Researcher: The target is a glycoside hydrolase family protein from an unclassified Pseudomonas.

Target sequence: MNRTRLSKQLGVDEGRKRRIYRDTVGKWTVGVGRNIEDRGLRDDEIDLMLSNDIDEALGTARALLPNFDKLDEVRQEVVVNMAFNLGMTRLGGFRKFLAALNAFNYARAADEMESSMWFKQVGDRARRLVYAMREGKFQ

Starting binder: NDDDDNYEGTPEQAKSYMLAVGLAAAHKEGKITEDEAKEIIKKSASSDKDKDFMLEVFNTLIKNQ

Computed backbone of the complex, before any changes:
């Protein structure tokens, strides 16, 4: 069997879709004809998606915080977690939070996180991240 | 707390923050003076609050250069 030729033909026959759509029998489908509704994802596919999504969130964190690499590991992880959740535009609007981090004022950064609409909407995740920002360790 | 300060980011707020960050980087590289950067901030700000905030970000970043 010629795998390269087959892959090209399946791309033609099924399409290559970056967004979900309904197939001819009404199943949520993505990629090259993957019925995601019934088949889902394998663990290795999930791990690759997570790796790519962490890299994007890291890029966001570095763009928003010139001194990101000077932060300790815990505060770096808090910021990347928030970037993963919010993206560039939403995190970029946490201007007082970002300003506090630029000054390495972790108590103030935690206060700004706690007073935000994000904190009110996200629940336990936000509480754990505020603790980590304030204390420099995870619970 | 001010409504502008408590909202999750808008494109406008993110742009203002990133302008101040970009100007601090340009200043570190010697491409603009402190006065030139502050003049750009003053011209670009949508309000006095936005201006004061961008100046705070810029001044904090250049102090830590």

Modeller: Every structure and effect on binding here comes from computation, not experiment.

Researcher: The first step is G9I/D50W. Binder G9 hydrogen-bonds backbone to backbone with target R90, and binder D50 forms a salt bridge with target R95. True or false: this is predicted to favor binding.

Modeller: False; it is predicted to disfavor binding, and no reliable pose emerges. Crowding the loop or losing the charge pair could be responsible. The starting design remains our template, the best so far.

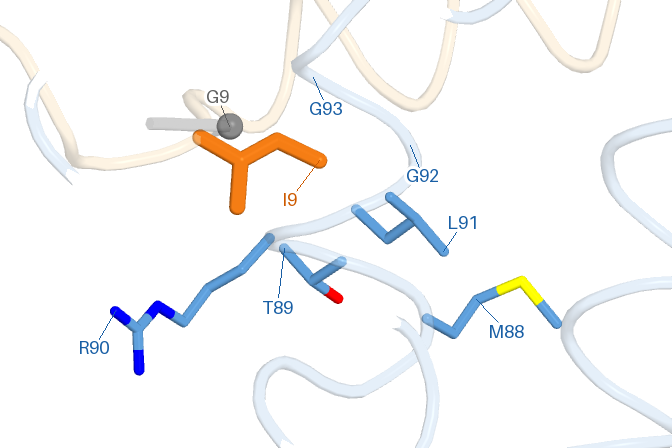
G9I near target R90 and G93, overlaid on the template's pose, with old side chains gray, new ones orange and target residues blue. Only one of the repeated predictions is pictured each time, with dashes for its possible hydrogen bonds; some don't hold up in repeat predictions, and the text doesn't count them.

Researcher: Binder Y17 lies against target L64 and L98 and hydrogen-bonds to N102 and the L64 backbone. Binder F53 rests on target R95, K96 and A99. Is Y17E/F53D worth pursuing?

Modeller: No, predicted binding is worse, with no dependable placement. Carboxylates probably replace those broad aromatic surfaces poorly.

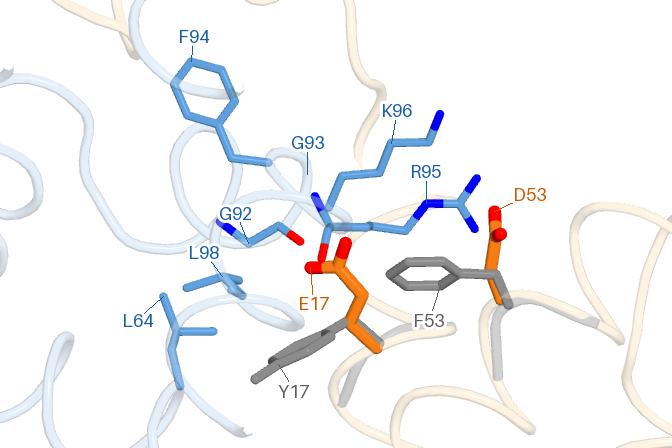
Y17E/F53D overlaid on the template's pose, near target L64, R95, K96 and L98.

Researcher: Does G9L alone, at the backbone contact with target R90, retain, exceed or fall short of the template's predicted binding?

Modeller: It falls short, and its pose is uncertain. The loop may need glycine's small size or backbone freedom.

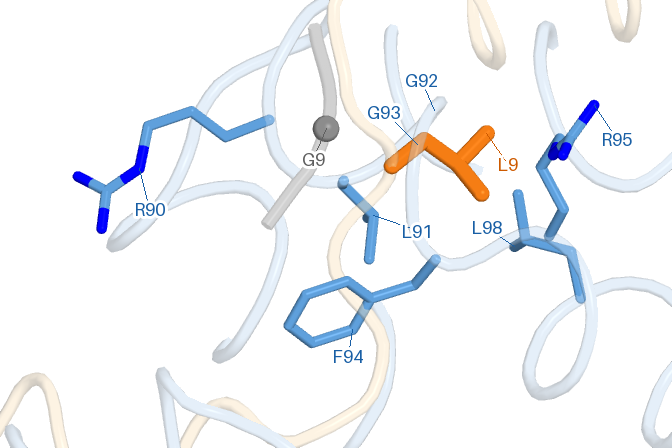
G9L overlaid on the template's pose, near target R90 and G93.

Researcher: Binder D5 forms a salt bridge with target K96, while binder L61 meets target P66 and N102. True or false: D5N/L61F should help.

Modeller: False; modelled binding declines, without a trustworthy pose. Either the lost charge or the bulkier ring might explain it.

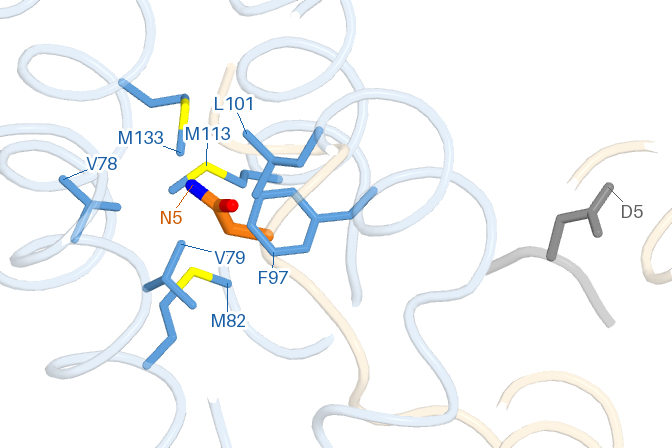
D5N overlaid on the template's pose, with target F97, L101 and M113.

Researcher: Binder V21 sits against target P66. Is V21D worth pursuing?

Modeller: No, it is expected to bind worse, and its placement is unresolved. Proline's ring likely prefers a nonpolar neighbor to a charge.

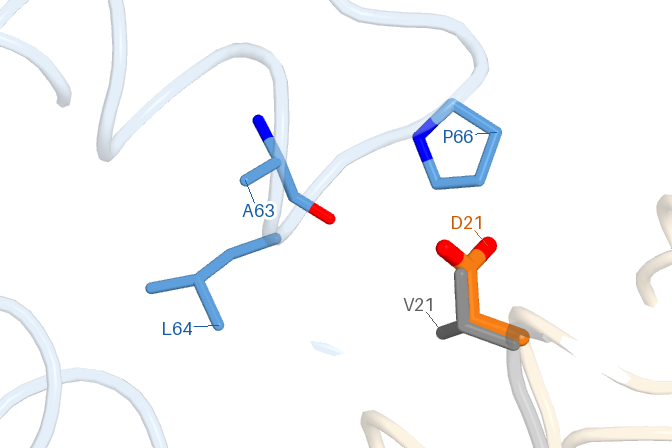
V21D overlaid on the template's pose, beside target A63, L64 and P66.

Researcher: Y17F/D50G changes the tyrosine bonded to target L64 and N102 and the aspartate paired with target R95. How does it compare?

Modeller: It falls short in the prediction, with no convincing pose. Phenylalanine lacks the hydrogen-bonding hydroxyl, while glycine drops the charge and may loosen its helix.

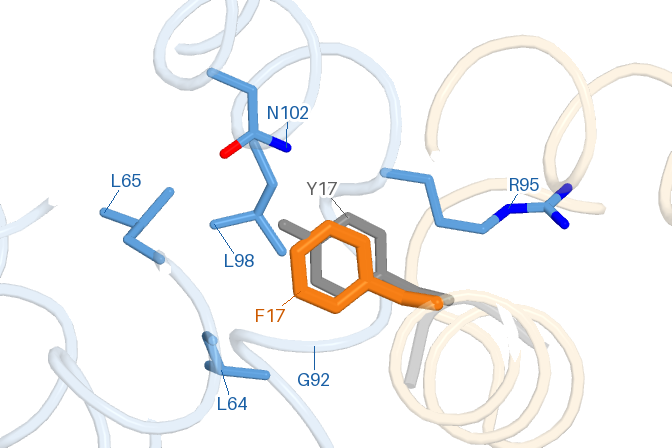
Y17F overlaid on the template's pose, near target L64, L98 and N102.

Researcher: Binder E8 pairs with target R90 and contacts W118, including a hydrogen bond to its backbone. True or false: E8Y/G9K, which also replaces the glycine bonded to R90, should favor binding.

Modeller: False; predicted binding drops and the pose is unsettled. Trading an acid and a glycine for bulk and positive charge plausibly suits that arginine poorly.

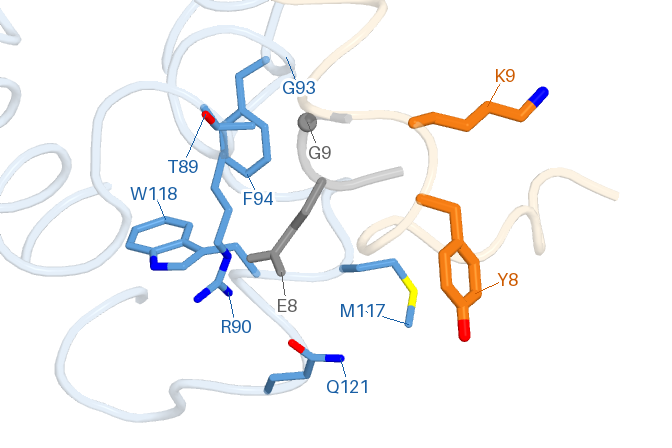
E8Y/G9K overlaid on the template's pose, near target R90 and W118.

Researcher: Binder V57 only grazes target N102, one of Y17's hydrogen-bond partners. Is Y17F/V57Y worth pursuing?

Modeller: No, computed binding is worse, again without a reliable pose. Both Y17F variants lose ground, hinting that the hydroxyl matters, but neither isolates it.

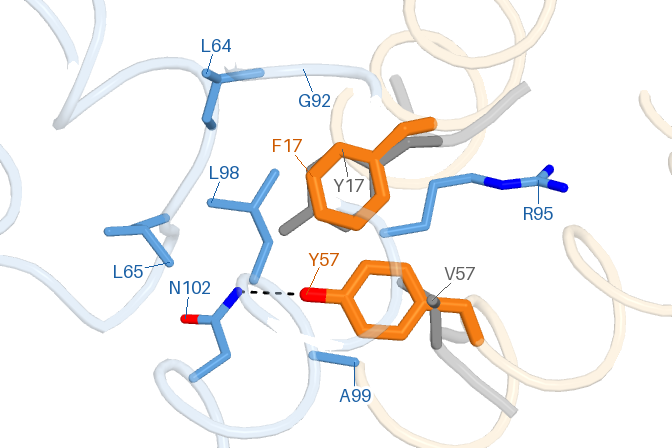
Y17F/V57Y with target L64, L98, A99 and N102.

Researcher: Binder N6 brushes target S115, S116 and M117, and binder D50 pairs with target R95. Where does N6T/D50E stand?

Modeller: Below the template in predicted binding, with an uncertain pose. Glutamate keeps the charge, so its extra length or threonine's branching may matter; the contacts don't say.

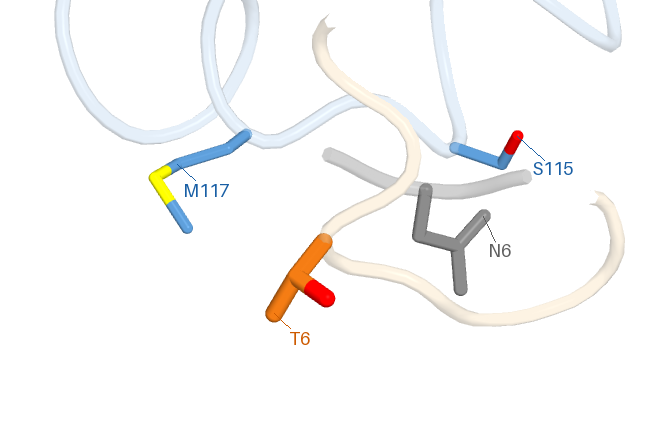
N6T beside target S115 and M117.

Researcher: Binder Y7 makes only glancing contact with target G93 and F94. True or false: Y7D should favor binding.

Modeller: True, predicted binding improves, and this becomes the template. D7 nestles against target F94 and K96, hydrogen-bonds to the backbone of R95, K96 and F97, and bonds backbone to backbone with M117.

Nearby, binder G9 now bonds to target G93 and binder S16 to target R95, while binder D5 and E8 lose their salt bridges. A short carboxylate probably suits that run of backbone NH groups well enough to offset those losses and the like charge of target E112.

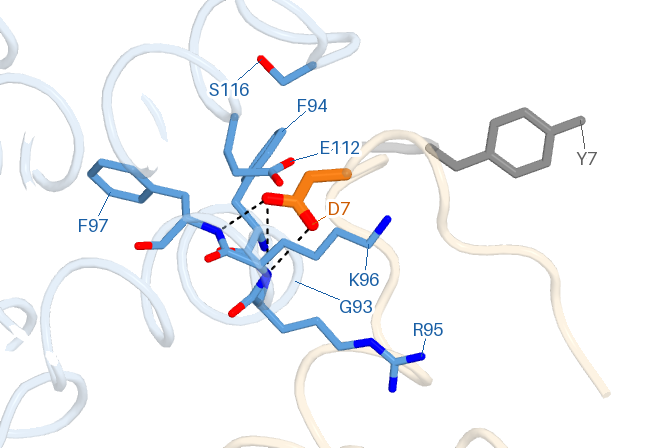
Y7D with target F94, R95, K96, F97 and E112, the old binder overlaid on the new pose.

Researcher: With binder D7 holding that stretch of target backbone, is D7E worth pursuing?

Modeller: No, it is predicted to bind worse. E7 merely skims target G93 and F94, and the backbone bonds from binder D5 and G9 disappear. The charge is unchanged, so the longer side chain likely doesn't fit.

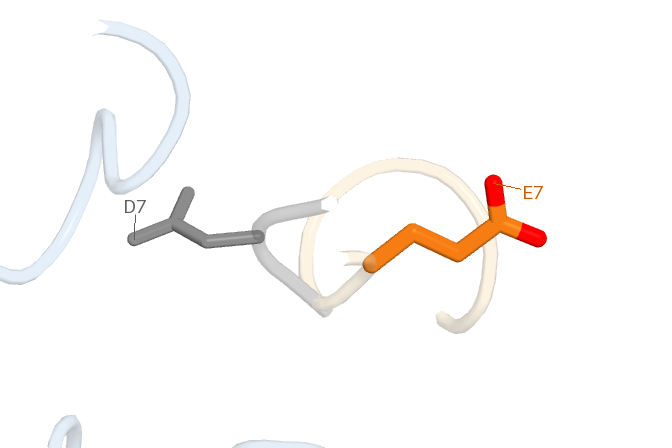
D7E, the old binder overlaid on the new pose, with no target residue close enough to draw.

Researcher: Binder S16 hydrogen-bonds to target R95. Binder N64 now lightly touches target N67, K70, N102 and F104. How does S16V/N64T compare?

Modeller: It exceeds the template's predicted binding and replaces it. T64 hydrogen-bonds to target N67, bonds through its backbone to K70 and leans on F104, while V16 hardly reaches R95. Threonine's hydroxyl and methyl may suit this mixed patch, though valine's share is unknown.

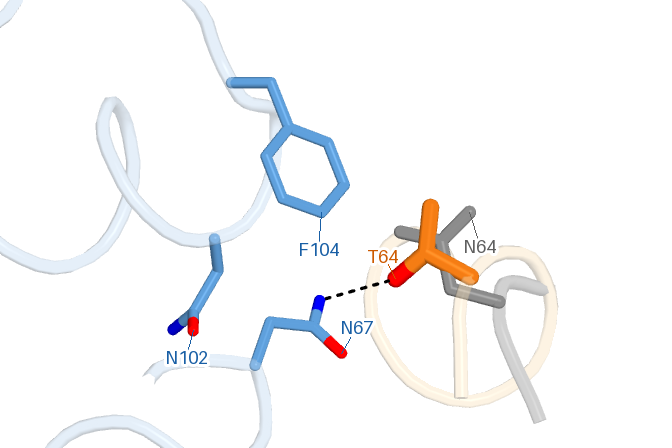
N64T with target N67, N102 and F104.

Researcher: True or false: D7N/L61F should help, given that binder D7 grips the target's R95 to F97 backbone and binder L61 meets target P66 and N102.

Modeller: False; predicted binding is far worse, with no credible pose. A neutral amide may hold those NH groups poorly, but L61F also featured in an earlier loss and could contribute.

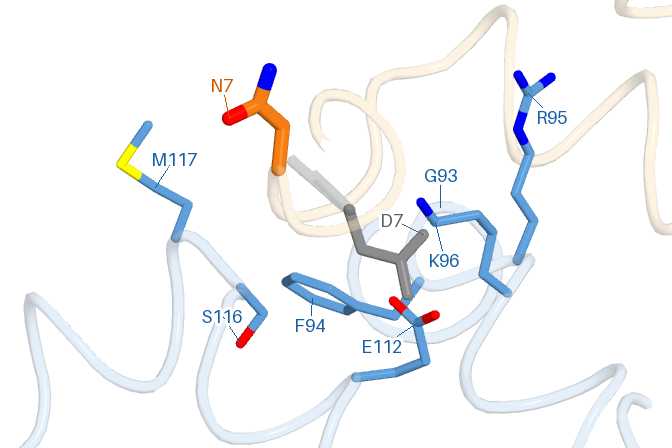
D7N overlaid on the template's pose, near target F94, R95, K96 and E112.

Researcher: Binder N1 has no lasting target contact, and binder F53 covers target R95, K96 and A99. Is N1K/F53L worth pursuing?

Modeller: Yes, modelled binding is better, making this the template. K1 stays free, L53 keeps target R95 and K96, and binder V57 takes up A99. Target R95 now forms its salt bridge with binder D7 instead of D50. The smaller leucine may permit that rearrangement, though neither substitution is isolated.

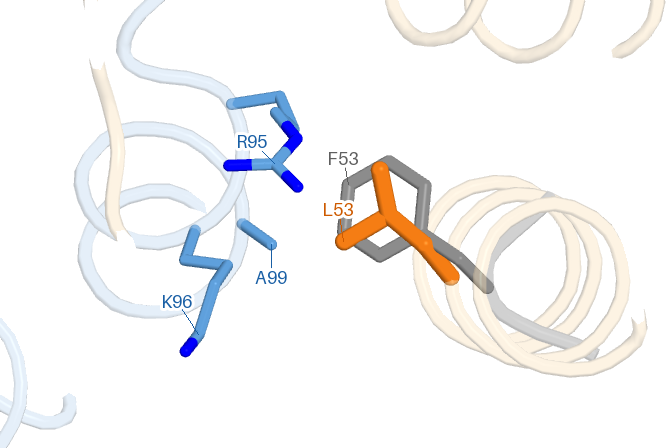
F53L against target R95, K96 and A99.

Researcher: Binder E8 now just brushes target G93, F94 and M117, and binder M18 rests on target L64. Where does E8D/M18I stand?

Modeller: Far short of the template's predicted binding. D8 grazes target F94 and I18 keeps L64, but binder D7 loses its hold on target K96 and F97, even as D50 regains R95. The loop seems to be disturbed, though the contacts don't show why.

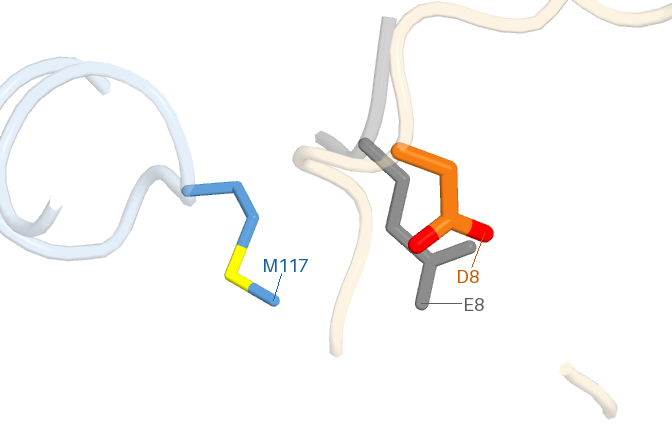
E8D near target M117.

Researcher: Binder G9 bonds to the backbone of target G93, and binder L53 lies on target R95 and K96. True or false: G9F/L53Y should favor binding.

Modeller: False; computed binding is far worse. F9 reaches target R90, F94 and W118, and Y53 bonds to the R95 backbone. However, the G93 bond goes, along with binder D7's salt bridge and binder N6's bond to target S115. The added bulk probably displaces the loop.

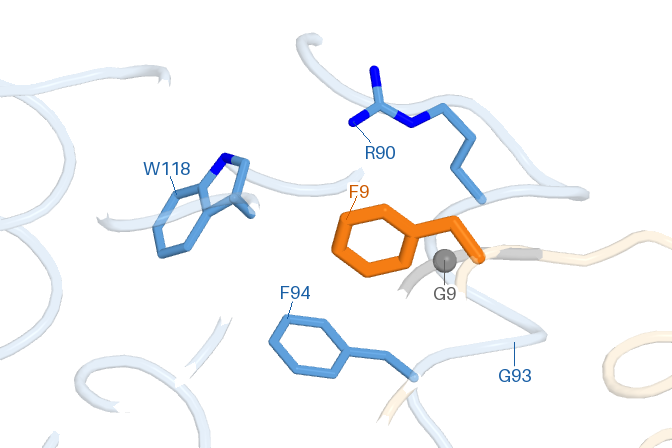
G9F with target R90, G93, F94 and W118.

Researcher: Which design is best overall?

Modeller: The one carrying N1K/Y7D/S16V/F53L/N64T, with a confidently modelled interface and far better predicted binding than the start.

Final binder: KDDDDNDEGTPEQAKVYMLAVGLAAAHKEGKITEDEAKEIIKKSASSDKDKDLMLEVFNTLIKTQ

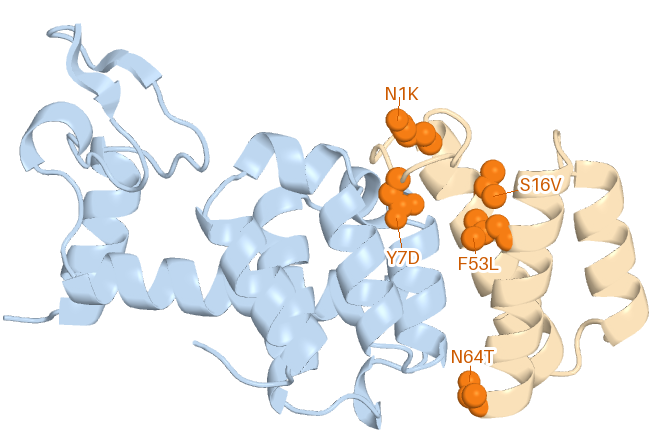
The whole final complex, target pale blue and binder pale orange, with changed side chains as orange spheres.

Researcher: What does this target want from a binder?

Modeller: The predictions favor aspartate at binder position 7, facing the target's R95 to F97 backbone, and glycine at 9, against target G93. They favor nonpolar V21 on target P66. Less certainly, because these changed only in pairs, they favor Y17 at target L64, L98 and N102, leucines at 53 and 61, and threonine at 64 beside target N67 and F104. They argue against lengthening residue 7, adding bulk at 9, or putting acids on the binder's nonpolar helical contacts.